Side-chain changes in a minibinder against Erysipelothrix MsrA

The target was peptide methionine sulfoxide reductase MsrA from Erysipelothrix, an enzyme that repairs oxidized methionine. The site consisted mostly of loops, bordered by helix and strand residues, and the binder was a 63-residue miniprotein.

Target sequence: MMSNTTQKIYLAGGCFWGVEEYFRRLKGTVNTKVGYANGIRDGVSYRDVCSGTTGHTETVELVYDPTILPLNAIIDHLFRIIDPTSINRQGNDIGTQYRTGIYYTDDNDRNIIEATIATLASSIDGPLAVEVQALENFTIAEDEHQLYLNVNPGGYCHVDFSVANADELKDNYIK

Starting binder: RERRWIKALKRLGLKREDYERALRIYERIERAYPGAIIIYEGEELTIEEARERYREYEEYLRQ

Folding the sequences together gives this model.
Amino acid sequence: MMSNTTQKIYLAGGCFWGVEEYFRRLKGTVNTKVGYANGIRDGVSYRDVCSGTTGHTETVELVYDPTILPLNAIIDHLFRIIDPTSINRQGNDIGTQYRTGIYYTDDNDRNIIEATIATLASSIDGPLAVEVQALENFTIAEDEHQLYLNVNPGGYCHVDFSVANADELKDNYIK
Amino acid sequence: RERRWIKALKRLGLKREDYERALRIYERIERAYPGAIIIYEGEELTIEEARERYREYEEYLRQ
């Protein structure tokens, strides 16, 4: 029986195409949308964000079932696919829109996020550059960006999908 | 003529609240990561240089 209680968390880890595809494959992910978070305002376009003048991040809204995919596991997964010490870049993508972050809408999530990061940081050499703050705004990106790598499997991607274990993936992605 | 970054900011139609918020975002980044590089309309800027671009834009808007 599917849980009636889902949660949301907002994840920035570079180009949102790869981040969305990674999380969408995980057991417990209910839905994903890509967009632009925590910049100057709502209602910005991809071109506006790419100008670097608005302060937005490329961000994935992750809707998840916490009984299958708890928040601490989500944070662990994010750290597998990013360089958590990288400032304003991931992979070949350079700019403030590609900075890393975890943005919450429920203040209770902050403590879980920070405790999880503290644990992960013990194995990371160098200061972390991962924002942890409340979500202040989120603009859903243009339709052509949604599920981009599902529709275009050969598209640009900075994410290594093989870092997810078989028992963490939805059945159709195992192998 | 008109600088590329002024054209970009005009295209966005930034209000005072918008660029004040952008400045706060840059200030937060600078506090967390001293020496961080900002990409601003294809230019690599220090945080102080980026901060100055918004001051210049504010003056431009008064004209």

All structures and binding effects here were predicted by a model, and experiments might show something different. Each candidate was made from, and compared with, the best design so far.

1. Arg21Tyr with Glu41Gln gave a predicted loss. Binder Arg21, in helix 2, had hydrogen-bonded to the backbone of target Ile40, while binder Glu41 had paired backbone to backbone with target Ser51. The candidate could not be placed reliably, so neither change could be singled out.

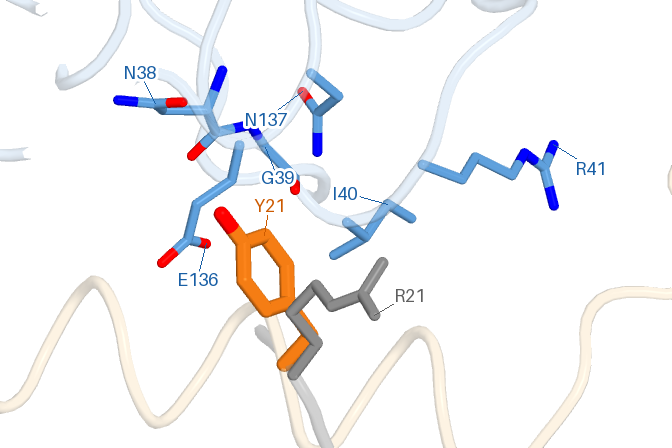
Arg21Tyr overlaid on the earlier pose near target Ile40 and Glu136, with the old side chain gray, the new one orange and target residues blue. Here and below, any dashes link polar atoms that lie close in one sampled model; only those that persist from model to model count as bonds in the text.

2. Ala22Leu was predicted to be harmless but no help, and was not kept. In helix 2, alanine had only grazed target Ile40 and Thr53, whereas leucine rested against both and Thr54. Binder Ile25 lost contact with target Gly55, perhaps offsetting the added packing.

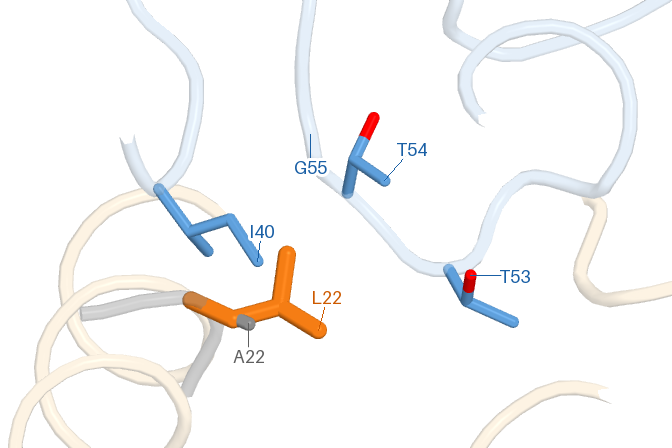
Ala22Leu beside target Ile40, Thr53 and Thr54.

3. Leu12Ala was predicted to boost binding and was carried forward. In helix 1, leucine had lain against target Asp48 and Thr54, its backbone hydrogen-bonded to target Arg41. Alanine only brushed them. The contacts did not explain the gain, though a small side chain may suit this polar patch.

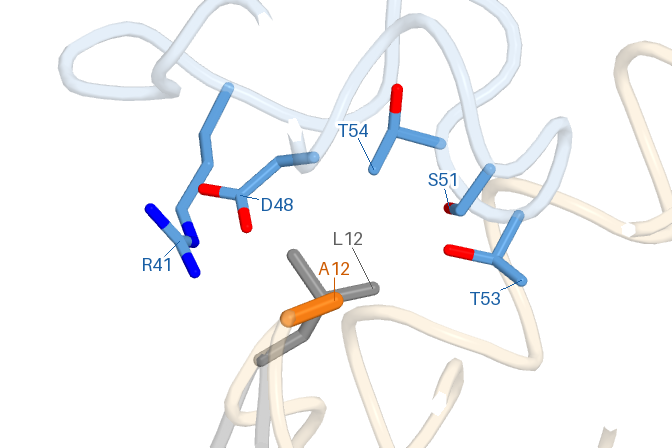
Leu12Ala near target Arg41, Asp48 and Thr54.

4. Asp18Tyr, Ile25Leu and Arg28Glu, all in helix 2, brought a large predicted loss. Binder Asp18 and Arg28 had formed salt bridges with target Arg41 and Glu131, respectively, and binder Ile25 had covered target Gly39 and Gly55. No dependable pose emerged. Removing one charge and reversing another plausibly broke both pairings.

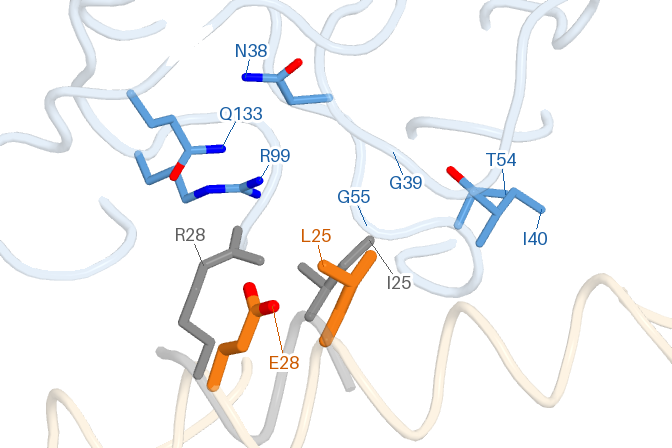
Ile25Leu and Arg28Glu overlaid on the earlier pose near target Gly39, Arg99 and Gln133.

5. Ile25Leu with Tyr33Leu was less likely to bind, by the model. Binder Ile25 had met target Gly39 and Gly55, and the binder's loop residue Tyr33 had leaned on target Ile87 and Ala129. The new placement was uncertain. Leucine may have substituted poorly for isoleucine's shape, tyrosine's ring or both.

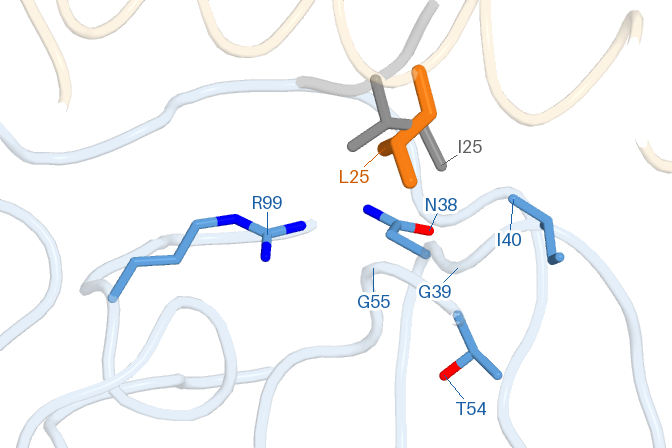
Ile25Leu beside target Gly39 and Gly55.

6. Ile29Leu, Ala32Glu and Tyr40Trp produced a large predicted gain, and all were kept. In the binder's strand, tryptophan retained tyrosine's contact with target Thr53, and added packing and a hydrogen bond to the backbone of target Gly52. In helix 2, position 29 still met target Arg99, and position 32 still had no lasting contact. Binder Arg11 also gained a salt bridge with target Asp48. Tryptophan's larger ring and NH donor offered an explanation, but this candidate alone could not assign credit.

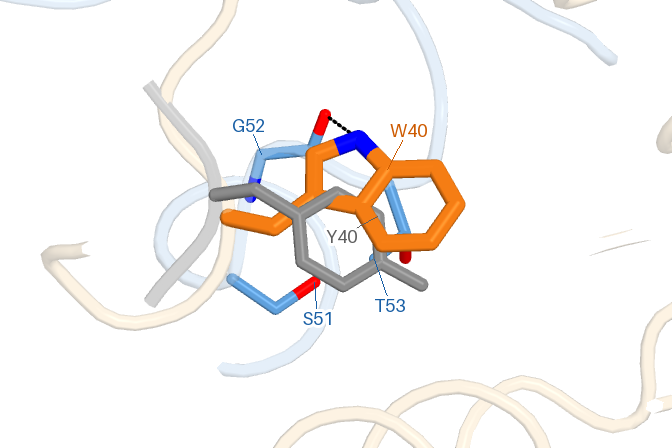
Tyr40Trp beside target Ser51, Gly52 and Thr53.

7. Leu29Gln with Ala36Arg was predicted to diminish binding sharply. Unlike leucine, glutamine scarcely reached target Arg99, and binder Arg28 lost its salt bridge with target Glu131. The new loop arginine settled against target Ile87, which alanine had only skimmed, but that apparently could not compensate.

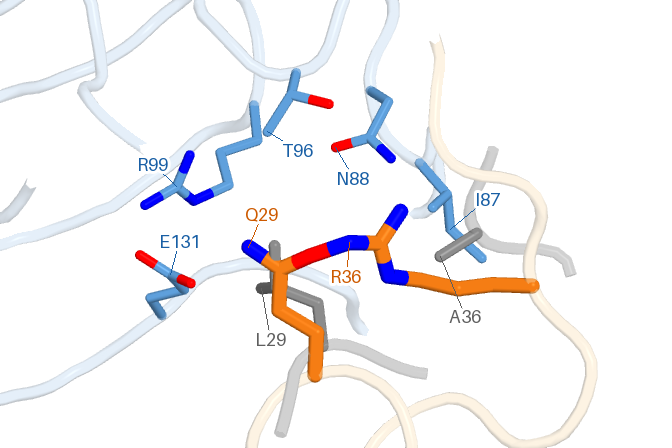
Leu29Gln and Ala36Arg near target Ile87, Arg99 and Glu131.

8. Ala12Tyr was predicted to be very harmful. In the best design so far, binder Ala12 touched target Asp48 and hydrogen-bonded through its backbone to target Arg41. Tyrosine met target Ser51 instead. Binder Arg11 lost its packing on target Arg47 and bridge to Asp48, and binder Trp40 its bond to target Gly52, suggesting that the bulky ring displaced its neighbors.

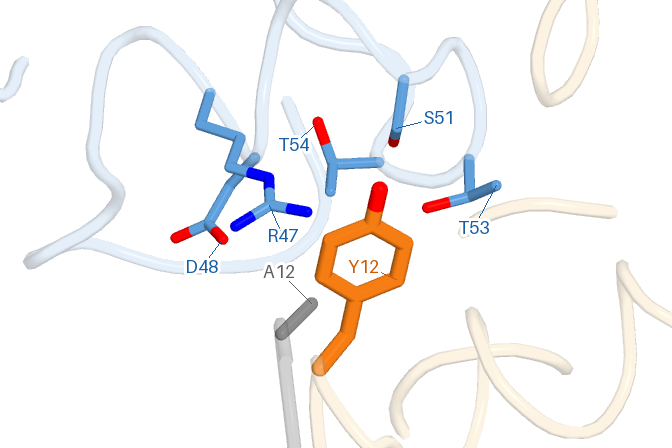
Ala12Tyr near target Arg47, Asp48 and Ser51.

9. Tyr54Phe led to a predicted loss. From helix 3, tyrosine had hydrogen-bonded to the backbone of target Thr53, which phenylalanine hardly contacted. Since the two differ only by a hydroxyl, that bond probably mattered.

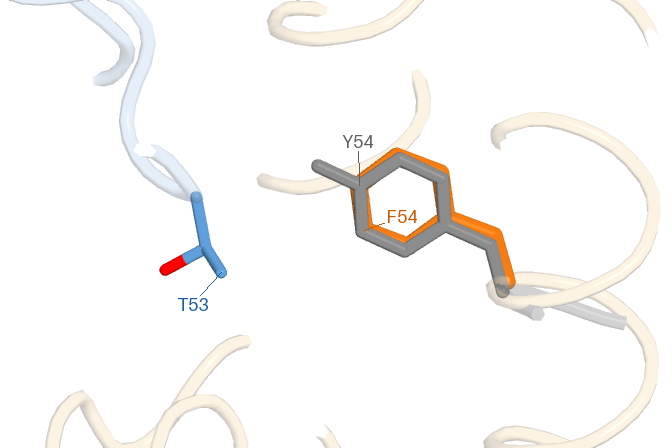
Tyr54Phe beside target Thr53.

10. With Arg28Leu and Tyr33Trp, the candidate was far less likely to bind, by the model. Binder Arg28 had paired with target Glu131 and hydrogen-bonded to Gln133, while binder Tyr33 had rested on target Ile87, Ala129 and Glu131. No trustworthy pose was found. Leucine cannot make those polar bonds, and tryptophan may have been too large.

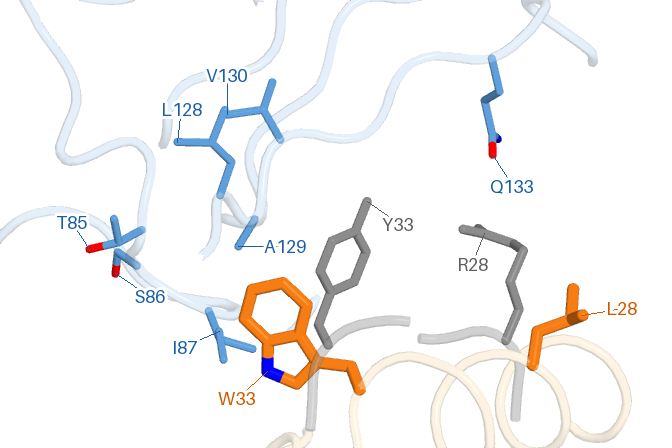
Tyr33Trp and Arg28Leu overlaid on the earlier pose near target Ile87, Ala129 and Gln133.

11. Trp40Leu caused a large predicted loss. Leucine still touched target Thr53 but gave up both the packing and the hydrogen bond at target Gly52. New contacts between binder Tyr26 and target Gly55 did not make up for it. This single change supported a major role for the tryptophan.

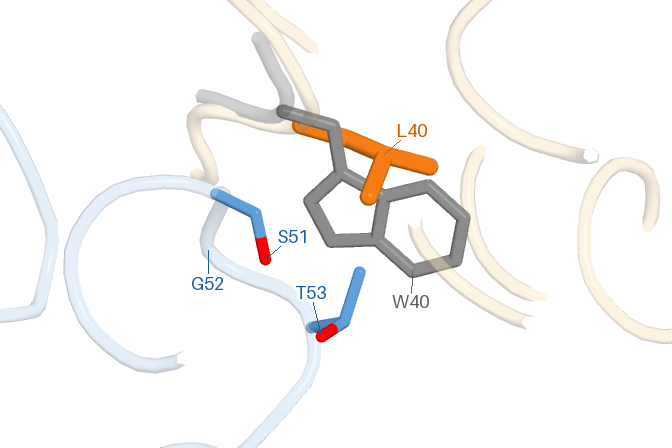
Trp40Leu beside target Gly52 and Thr53.

12. Trp40Phe was predicted to be harmful, though less so than leucine. Phenylalanine likewise held target Thr53 and lost Gly52. An aromatic ring seemed to recover part of the benefit, with the rest perhaps requiring tryptophan's reach and NH.

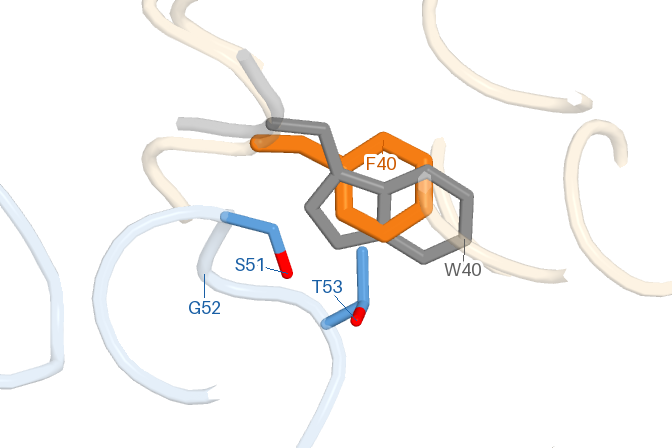
Trp40Phe beside target Gly52 and Thr53.

13. Ile25Lys was predicted to diminish binding greatly. Isoleucine had sat against target Gly39, and the lysine candidate had no reliable placement. Glycine leaves the backbone exposed for close packing, which may favor a compact nonpolar partner over a long, charged one.

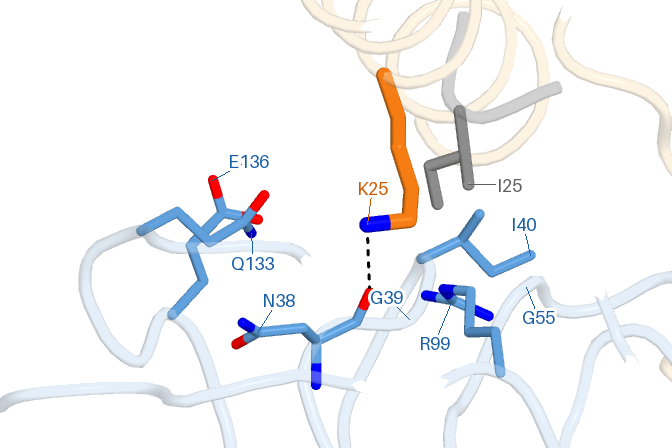
Ile25Lys near target Gly39, Gly55 and Arg99.

14. Ala12Gly with Tyr26His resulted in a large predicted loss. Glycine lost alanine's backbone bond to target Arg41 and most contact with Asp48, which also lost its bridge to binder Arg11. In helix 2, histidine failed to keep tyrosine's hydrogen bond to the backbone of target Gly52. Added flexibility, shorter reach or both could have been responsible.

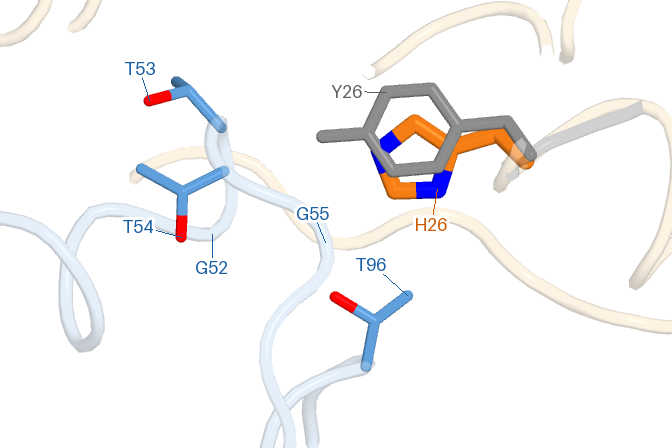
Tyr26His near target Gly52, Gly55 and Thr96.

15. Leu9Ile and Ala22Ser made binding less likely, by the model. In helix 1, isoleucine largely lost leucine's contact with target Thr53, while serine added a hydrogen bond to that residue's backbone. Binder Ile39 also parted from target Gly95. The lost packing may have outweighed the new bond.

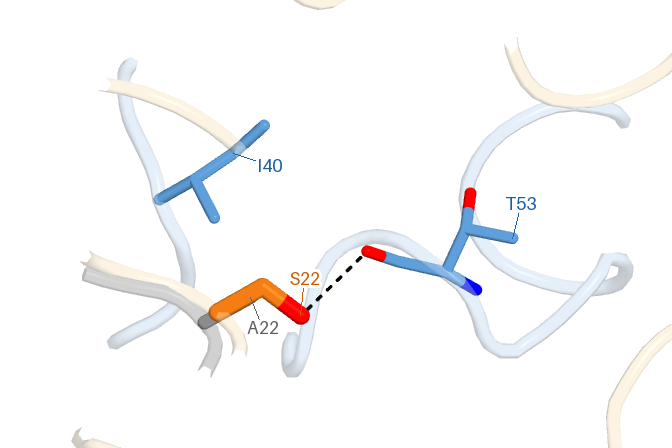
Ala22Ser beside target Ile40 and Thr53.

16. Arg11Tyr, Leu29Met and Tyr33Phe together were predicted to be very harmful. The new tyrosine stayed against target Arg47, removing a like-charge pairing but also the salt bridge to Asp48. Methionine met target Thr96 as well as Arg99, and phenylalanine traded target Ile87 for Val130. The lost bridge was a plausible cause, though not an isolated one.

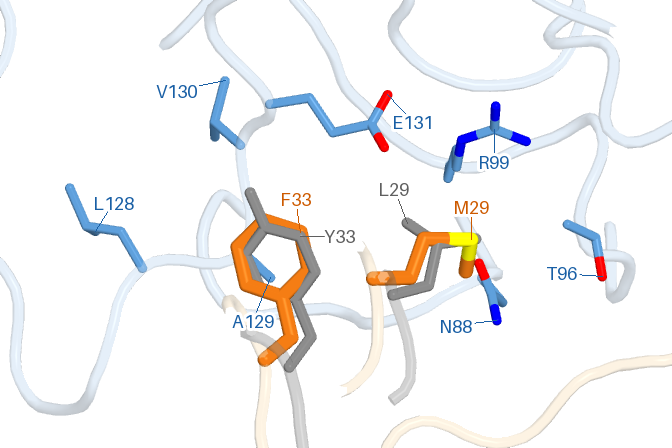
Tyr33Phe and Leu29Met near target Thr96, Arg99, Ala129 and Val130.

17. Gly13Glu with Ile38Leu was predicted to be helpful, and both were kept. The loop glutamate just brushed target Arg41, where glycine had made no steady contact. Strand position 38 only grazed target Thr96 before and after. Binder Tyr26 gained packing on target Gly55, but these small shifts did not clearly explain the result.

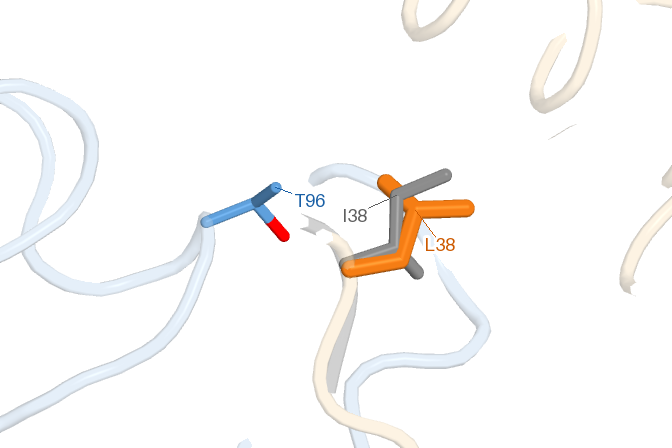
Ile38Leu beside target Thr96.

Candidate 17 was the best overall, a large predicted gain over the start, with a confidently modelled interface. It carried Leu12Ala, Gly13Glu, Ile29Leu, Ala32Glu, Ile38Leu and Tyr40Trp.

Final binder: RERRWIKALKRAELKREDYERALRIYERLEREYPGAILIWEGEELTIEEARERYREYEEYLRQ

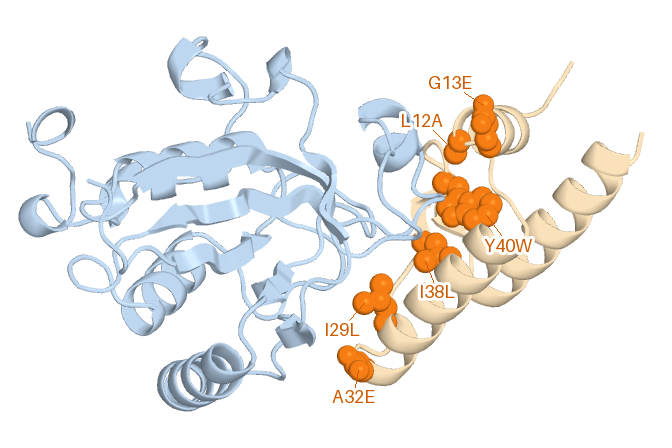
The final complex, with the target pale blue, the binder pale orange and side chains that differ from the start as orange spheres.

The predictions favored aromatic side chains able to hydrogen-bond to the backbone of target Gly52 and Thr53: binder Trp40, Tyr54 and, less certainly, Tyr26. They also favored a small alanine at binder position 12 and nonpolar isoleucine at 25. Evidence from combined changes suggested keeping binder Arg11 and Arg28 opposite target Asp48 and Glu131, binder Leu29 against target Arg99, and binder Tyr33 against target Ile87 and Ala129. The clearest things to avoid in the binder, by the model, were bulk at 12, lysine at 25, a smaller side chain at 40 and loss of the hydroxyl at 54.